# Mutating a minibinder against a CarD family regulator

The target is a CarD family transcriptional regulator from Ornithinimicrobium, possibly one domain of the full protein.

Target sequence: MQLVHDQIVVHPHHGPARVAGFTERELRGRLLRYVRLEVEGSSLTIAVPLGSVEEVGVREPMCREELDDLFGVLTAPGARQEKQWARRIKDEVQRLRTGDVLTIAGVVRDLVRRREERGLSLGERDLLRDARRPLISELVGCLRMSGEQCDSVVEEAVLDGVVPAVPLQLAEAS

Starting binder, 64 residues: MPKYTIEEYAQRLVEAAENGATPEELRALYVEAREDLEGIPFRAVNLYAALFEAGDNDDLYKAL

The predicted pose of the binder on its target:
């Protein structure tokens, strides 16, 4: 990906960050370039090697269309779930291991609804925690909300069908 | 830093289940794994994936 000064990106662990600049360091006689990321809402600055940006999981925030699709998934009626408990969990695990953000959102939706209807086992609660983290990371980048606020937005979308009306941060780039 | 890998924990859970461990004993082993694997991304997802590769055991999954 190409990065420019002041661009907003999403770090998979730290959330939204601003490209603050680029630095160079010599390592074993080779010159390596780094991007400096200032984490939003924090004094933390991270240096990521330019060659590793995509491998680290740094991403552009979702566009309006992608965000609309995401909330479409969260609010949609649940797909018919596998009734056999073990096969359902196996399907969820496979989807979480291989799925894009929309697939992950569907798993989160289904687990949140199951939690409210029947409760979750200890393992299922941990699966939901795992699934929720990448989803919240994407939303923090888009909505300019805290992770806690984004978590509430997800819960309200899944359980109440409520979609936020806040302007997308990506609209500023167009 | 973890004492065992995800795969090793999965094998320990499967072996305990095969040896007749109670649901409480299986949950204790699972909790031990969670705590040891703290900080590893997707630890529960990957633990379940390893359990499924080791074989289907409905009693184990129901205990967790």
């Amino acid at each position: 990906m190409q990065l420019v000064h002041d661009q907003i990106v999403v770090h998979p662990h730290h959330g939204p960050a601003r490209v603050a600049g680029f630095t160079e360091r010599e390592l074993r006689g080779r010159l390596l370039r780094y991007v400096r990321l200032e984490v939003e809402g924090s004094s933390l600055t991270i240096a990521v090697p330019l060659g590793s940006v995509e491998e680290v999981g740094v991403r552009e925030p979702m566009c309006r269309e992608e965000l609309d699709d995401l909330f479409g998934v969260l609010t949609a009626p649940g797909a018919r779930q596998e009734k056999q408990w073990a096969r359902r969990i196996k399907d969820e695990v496979q989807r979480l291991r291989t799925g894009d953000v929309l697939t992950i959102a569907g798993v989160v939706r289904d687990l949140v609804r199951r939690r409210e209807e029947r409760g979750l086992s200890l393992g299922e609660r941990d699966l939901l925690r795992d699934a929720r983290r990448p989803l919240i990371s994407e939303l923090v980048g888009c909505l300019r909300m805290s992770g806690e606020q984004c978590d509430s937005v997800v819960e309200e979308a899944v359980l109440d069908g409520v979609v936020p009306a806040v302007p997308l941060q990506l609209a500023e780039a167009s | 830093m973890p004492k065992y890998t995800i795969e090793e924990y999965a094998q320990r859970l499967v072996e305990a289940a095969e040896n007749g461990a109670t649901p409480e004993e299986l949950r204790a082993l699972y909790v031990e794994a969670r705590e040891d694997l703290e900080g590893i991304p997707f630890r529960a997802v990957n633990l379940y994936a390893a359990l499924f590769e080791a074989g289907d055991n409905d009693d184990l999954y129901k205990a967790l």

The site is mostly helical, spanning the target's Trp85 to Arg97 and Ser121 to Pro134. Nonpolar residues such as Ile89, Val93 and Leu127 lie alongside charged ones such as Arg97, Asp126 and Asp130.

All structures and binding changes described here are computational predictions, not experimental observations. Each mutant is made from, and compared with, the current lead, the best design so far. Mutated residues belong to the binder, and their contact partners to the target unless stated otherwise.

## 1. Positions 42, 43, 48 and 49

The first mutant has methionine in place of Phe42, leucine in place of Arg43, lysine in place of Tyr48 and glycine in place of Ala49. In the starting design, Phe42 contacts Asp130 and Pro134, Arg43 lies near Arg129, Tyr48 covers Ile89, Val93, Gly123 and Leu127, and Ala49 meets Arg97.

It scores below the starting design. Lys48 loses Ile89 and Leu127, and Gly49 only grazes the target. Placing a charge on a nonpolar patch may contribute.

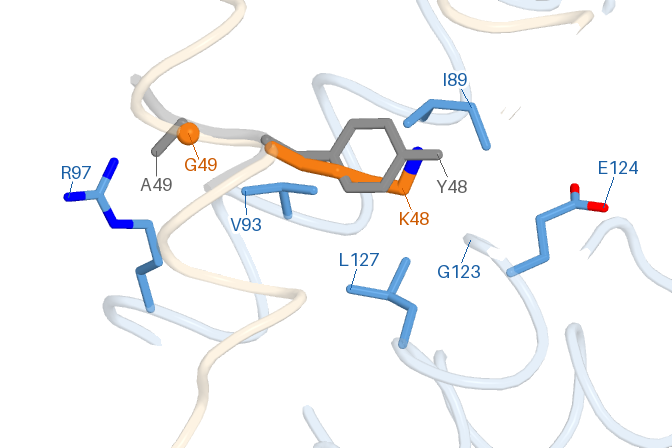
Lysine in place of Tyr48 and glycine in place of Ala49 near Ile89, Val93 and Arg97, with old side chains gray, new ones orange and target residues blue. In every panel, a dashed line is a polar contact in that particular model; the text goes by what most predictions agree on, which may be fewer bonds.

## 2. Positions 42, 45, 49 and 52

Aspartates stand in place of Phe42 and Ala49, isoleucine in place of Val45 and leucine in place of Phe52. On helix 3, Val45 nestles among Leu96, Arg97, Leu127 and Asp130, while Phe52 covers Ile89, Lys90 and Val93.

The calculation finds little difference, and the lead stays. Ile45 and Leu52 preserve their predecessors' contacts. Asp49 pairs with Arg97 and Asp42 with Arg133, but Asp42 also approaches Asp130, so gains and costs may cancel.

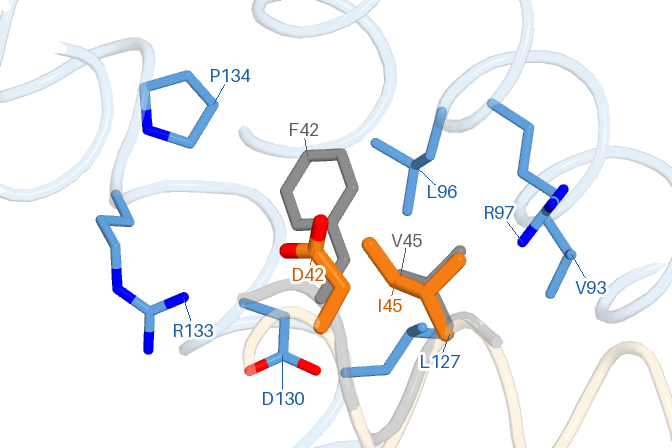
Isoleucine in place of Val45 and aspartate in place of Phe42, with Leu127, Asp130 and Arg133.

## 3. Positions 30, 42, 45 and 64

This mutant carries glutamine in place of Tyr30, isoleucine in place of Phe42, leucine in place of Val45 and methionine in place of Leu64. Tyr30, on helix 2, lies against Leu122 and Gly123 and hydrogen-bonds to Asp126. Leu64 bonds backbone to backbone with Leu122 and Gly123.

The calculation strongly disfavors it and finds no reliable binding arrangement. Losing the ring at 30 or reshaping residue 45 could be responsible.

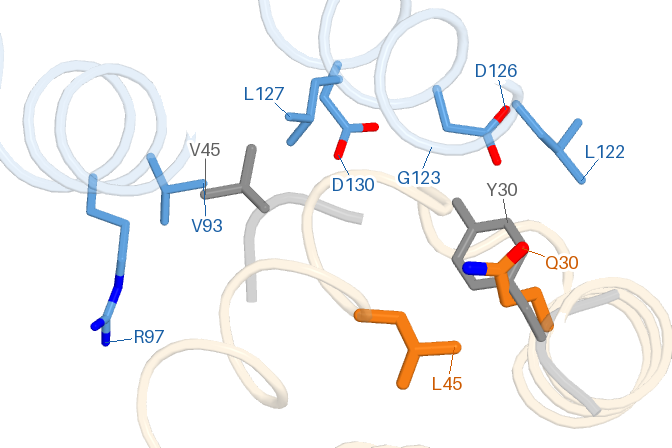
Leucine in place of Val45 and glutamine in place of Tyr30, overlaid on the lead's pose near Leu122, Asp126 and Leu127.

## 4. Positions 34, 48, 49 and 53

The mutations are leucine in place of Arg34, methionine in place of Tyr48, glutamate in place of Ala49 and lysine in place of Glu53. Arg34 forms a salt bridge with Asp126, whereas Glu53 has no stable partner.

The mutant scores level with the lead and is not retained. Met48 reaches only Val93 and Gly123, and Leu34 cannot form a salt bridge. A new one between Glu49 and Arg97 may compensate.

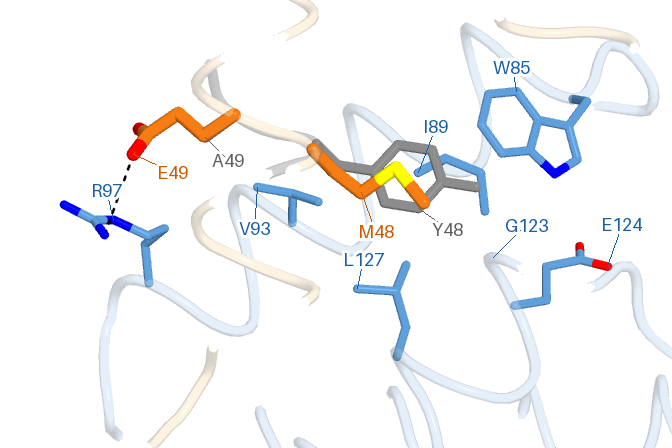
Methionine in place of Tyr48 and glutamate in place of Ala49, with Val93, Arg97 and Gly123.

## 5. Position 42

Methionine appears alone in place of Phe42, the loop residue against Asp130 and Pro134.

Predicted binding is essentially unchanged, so the lead stands. Met42 keeps only Asp130, while the binder's Arg43 gains a backbone hydrogen bond to it. The ring seems dispensable, and mutant 1's decline probably arises from its other mutations.

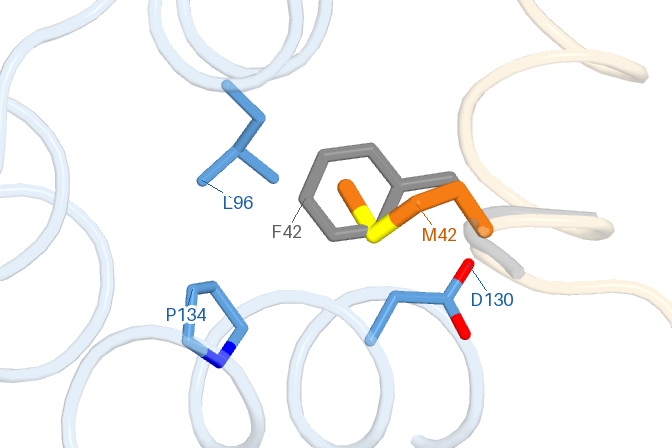
Methionine in place of Phe42, with Leu96, Asp130 and Pro134.

## 6. Positions 34, 44, 45 and 58

Serine goes in place of Arg34, asparagine in place of Ala44, lysine in place of Val45 and tryptophan in place of Asp58. Ala44 touches Asp126 and Leu127, and its backbone, like that of Val45, hydrogen-bonds to Asp130. Asp58 skims Ala86.

This combination underperforms severely in silico, leaving the complex uncertain. Lys45 is one suspect, since it would bring a long, charged chain beside Leu96, Leu127 and the positive Arg97.

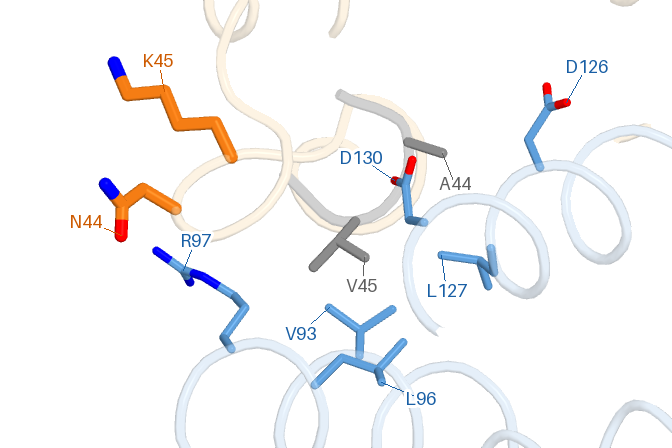
Lysine in place of Val45 and asparagine in place of Ala44, overlaid on the lead's pose near Arg97, Leu127 and Asp130.

## 7. Position 52

Tyrosine in place of Phe52 adds a hydroxyl to the ring covering Ile89, Lys90 and Val93.

The mutation is computed to be unfavorable. Tyr52 retains only Lys90, suggesting that the polar tip displaces the ring from its nonpolar partners.

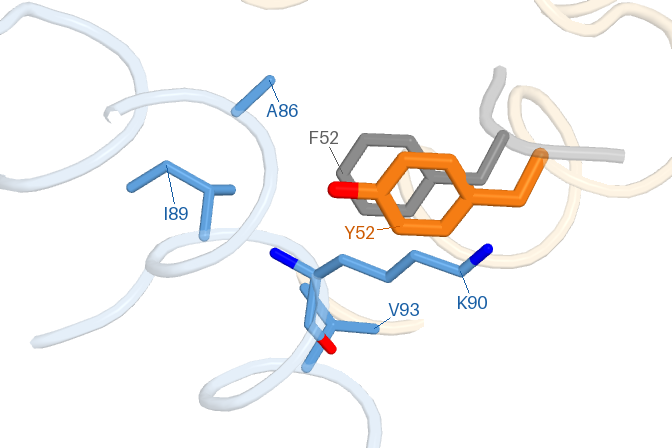
Tyrosine in place of Phe52, with Ile89, Lys90 and Val93.

## 8. Positions 42, 43, 45 and 61

Arginines stand in place of Phe42 and Tyr61, lysine in place of Arg43 and methionine in place of Val45. The first three positions in the chain adjoin Asp130 or Arg129, while Tyr61, on helix 4, rests against Trp85 and Ala86.

The mutant scores far below the lead, without a dependable docked structure. Met45 may be too long for its niche, although two aromatic contacts are also removed.

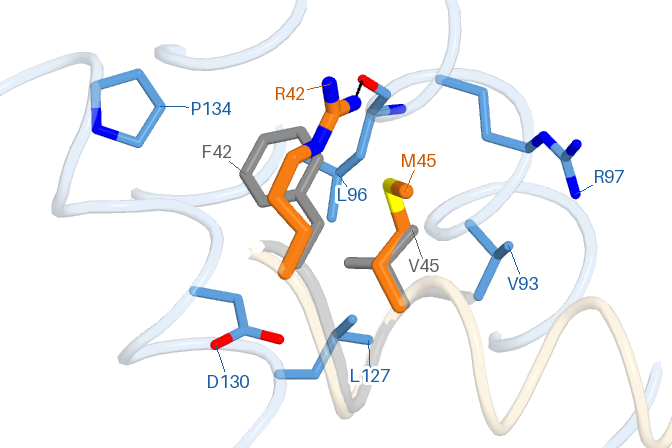
Methionine in place of Val45 and arginine in place of Phe42, with Leu96, Asp130 and Pro134.

## 9. Position 51

Isoleucine is tested in place of Leu51, a helix 3 residue without lasting target contact.

The calculation is indifferent, and the lead is kept. Ile51 likewise stays clear of the target.

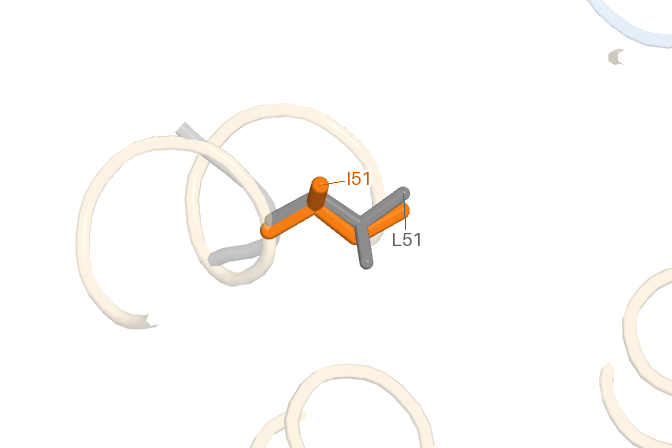
Isoleucine in place of Leu51, with no target residue close enough to draw.

## 10. Position 48

Phenylalanine in place of Tyr48 removes the hydroxyl from the ring spanning Ile89, Val93, Gly123 and Leu127.

This mutant outperforms the starting design in silico and becomes the current lead. Phe48 keeps all four partners, and the binder's Arg27 now touches Leu122. The patch plausibly prefers a ring with no polar group to bury.

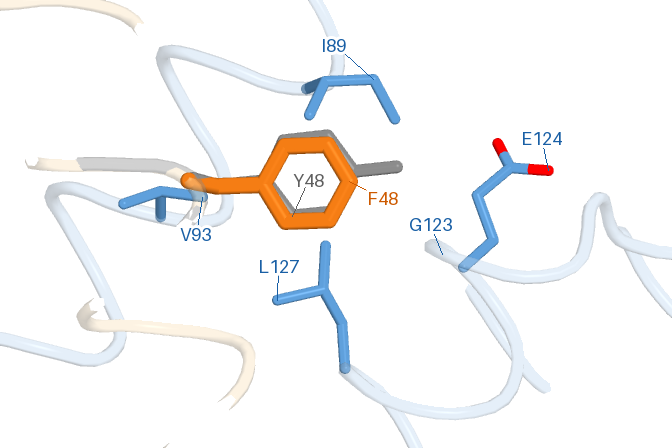
Phenylalanine in place of Tyr48, with Ile89, Val93, Gly123 and Leu127.

## 11. Positions 30, 42, 43 and 62

The mutant has tryptophan in place of Tyr30, methionine in place of Phe42, proline in place of Arg43 and arginine in place of Lys62. In the current lead, Tyr30 contacts Leu122 and Asp126, Phe42 contacts Leu96, Asp130 and Pro134, Arg43 sits near Arg129, and Lys62 brushes Trp85.

The set is favored by the calculation, and all four mutations carry forward. Trp30 covers Leu122 and Gly123 while keeping the hydrogen bond to Asp126, and Pro43 removes a like-charge pairing. The binder's Val31 reaches Leu122, and its Arg34 and Glu38 gain salt bridges to Asp130 and Arg133, respectively. No single mutation can be credited.

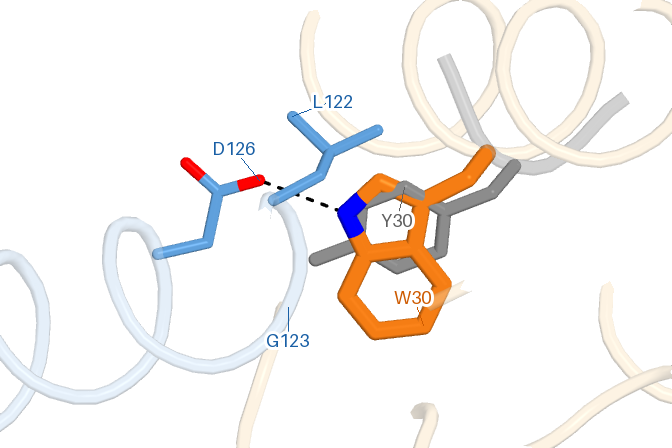
Tryptophan in place of Tyr30, with Leu122, Gly123 and Asp126.

## 12. Position 38

Methionine is put in place of Glu38, the loop residue paired with Arg133.

The result is computed to be neutral, and Glu38 stays. Met38 hardly reaches Arg133, so this salt bridge apparently contributes little.

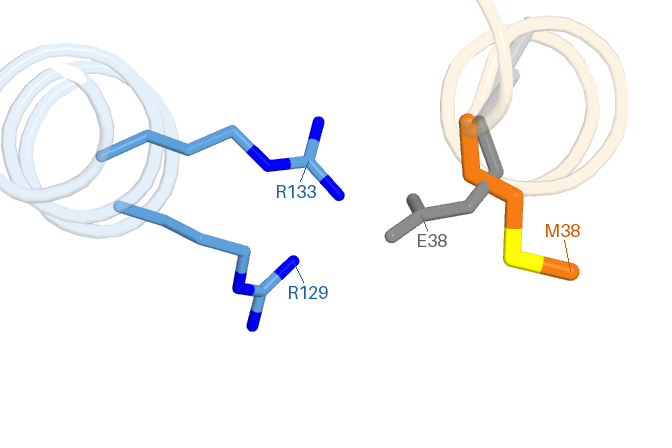
Methionine in place of Glu38, with Arg129 and Arg133.

## 13. Positions 30, 38, 56 and 61

Here methionine is in place of Trp30, glutamine in place of Glu38, glycine in place of Asp56 and phenylalanine in place of Tyr61. The original residues engage, respectively, Leu122 and Asp126, Arg133, Lys90, and Trp85 and Ala86.

The mutant is computed to be highly unfavorable. Both salt bridges vanish, and Met30 and Phe61 make only glancing contact. Given mutant 12, the losses at 30, 56 and 61 are the likelier causes.

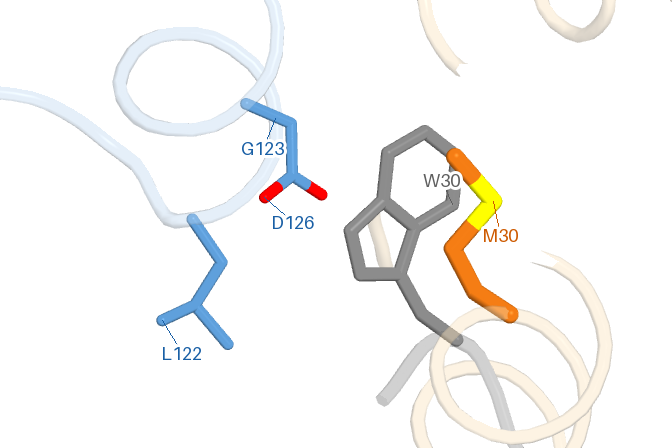
Methionine in place of Trp30, with Leu122, Gly123 and Asp126.

## 14. Positions 30, 38, 41 and 43

Tyrosine returns in place of Trp30, with arginine in place of Glu38, glutamate in place of Pro41 and lysine in place of Pro43. Trp30 and Glu38 engage Asp126 and Arg133, Pro41 has no regular partner, and Pro43 grazes Asp130.

It underperforms the current lead in silico. Tyr30 still bonds to Asp126 and Glu41 bonds to His13, but the salt bridges to Arg133 and Asp130 disappear. Lys43 restores positive charge near Arg129, which may add to the cost.

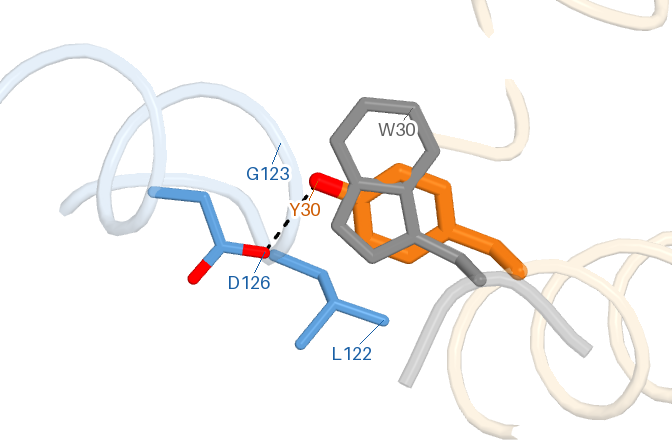
Tyrosine in place of Trp30, with Leu122, Gly123 and Asp126.

## 15. Positions 44, 52, 56 and 64

This mutant places phenylalanine in place of Ala44, asparagine in place of Phe52, glutamate in place of Asp56 and aspartate in place of Leu64. Ala44 touches Asp126 and Leu127, Phe52 touches Ile89 and Lys90, and Asp56 pairs with Lys90. Leu64 meets Trp85 and hydrogen-bonds to Ser121, Leu122 and Gly123.

The calculation disfavors it. Phe44 loses Leu127, Asn52 loses Ile89, and Glu56 loses Lys90. Asp64 trades the terminal contacts for a salt bridge with Arg125, apparently too little compensation.

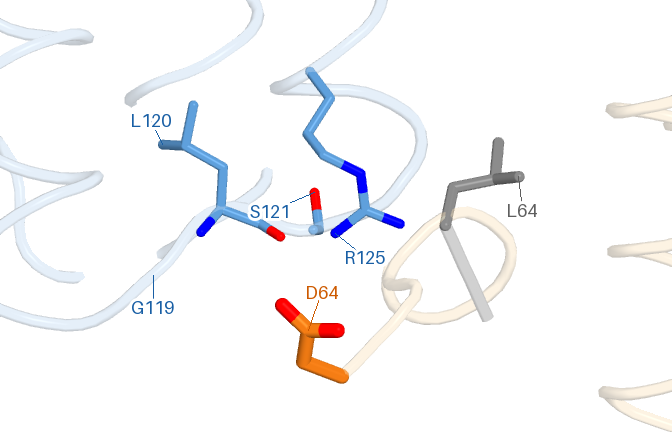
Aspartate in place of Leu64 near Ser121 and Arg125, with the earlier binder overlaid on the new pose.

## 16. Positions 27, 42, 43 and 45

Isoleucine stands in place of Arg27, lysine in place of Met42, asparagine in place of Pro43 and arginine in place of Val45. Arg27 touches Leu122, and the other three adjoin Asp130, with Val45 also against Leu96, Arg97 and Leu127.

It scores far below the current lead, and its placement is unresolved. Arg45 probably suits this niche poorly in both size and charge, though its effect is not isolated.

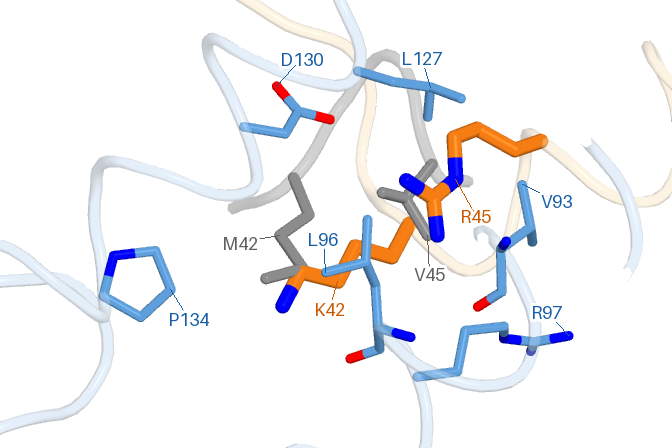
Arginine in place of Val45 and lysine in place of Met42, overlaid on the lead's pose near Arg97, Leu127 and Asp130.

## 17. Position 48

Histidine is tested in place of Phe48, which contacts Trp85, Ile89, Val93, Gly123 and Leu127.

The mutant scores below the current lead. His48 gains a hydrogen bond to the Gly123 backbone but loses Trp85, and the binder's Asp56 releases Lys90. A smaller, polar ring seems a poorer match for this surface.

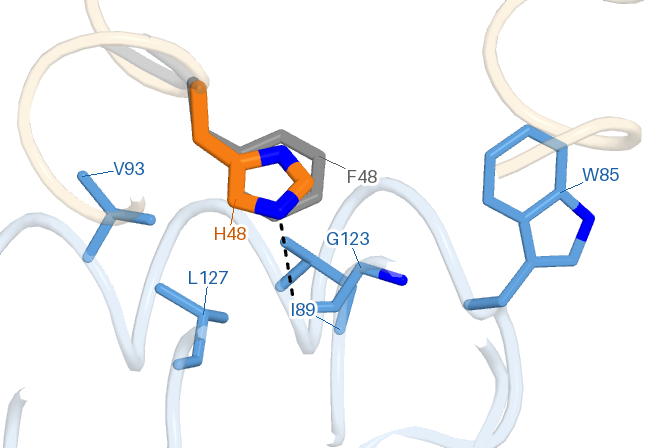
Histidine in place of Phe48, with Trp85, Ile89 and Gly123.

## What the target wants from a binder

The best design is mutant 11, carrying Trp30, Met42, Pro43, Phe48 and Arg62. It scores far above the starting design, with a confidently predicted interface.

Final sequence: MPKYTIEEYAQRLVEAAENGATPEELRALWVEAREDLEGIPMPAVNLFAALFEAGDNDDLYRAL

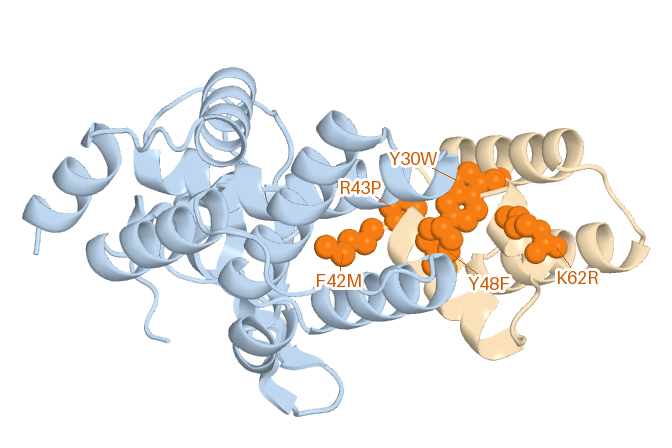
The final complex, with the target pale blue, the binder pale orange and side chains differing from the start as orange spheres.

The predictions favor a nonpolar face on binder helix 3. Phenylalanine is preferred at 48, against the target's Ile89, Val93 and Leu127, and phenylalanine or leucine suits 52. Polar groups at either position are best avoided. Position 45 appears to need valine or isoleucine: every mutant with leucine, methionine, lysine or arginine there loses a reliable pose, although each has other mutations too.

At binder position 30, the calculations favor an aromatic side chain that covers the target's Leu122 and hydrogen-bonds to Asp126. They also suggest keeping Ala44, Asp56, Tyr61 and Leu64 and avoiding positive charge at 43, though only combined mutations support this. Positions 38, 42 and 51 are more tolerant, and added salt bridges bring no reliable gain in predicted binding.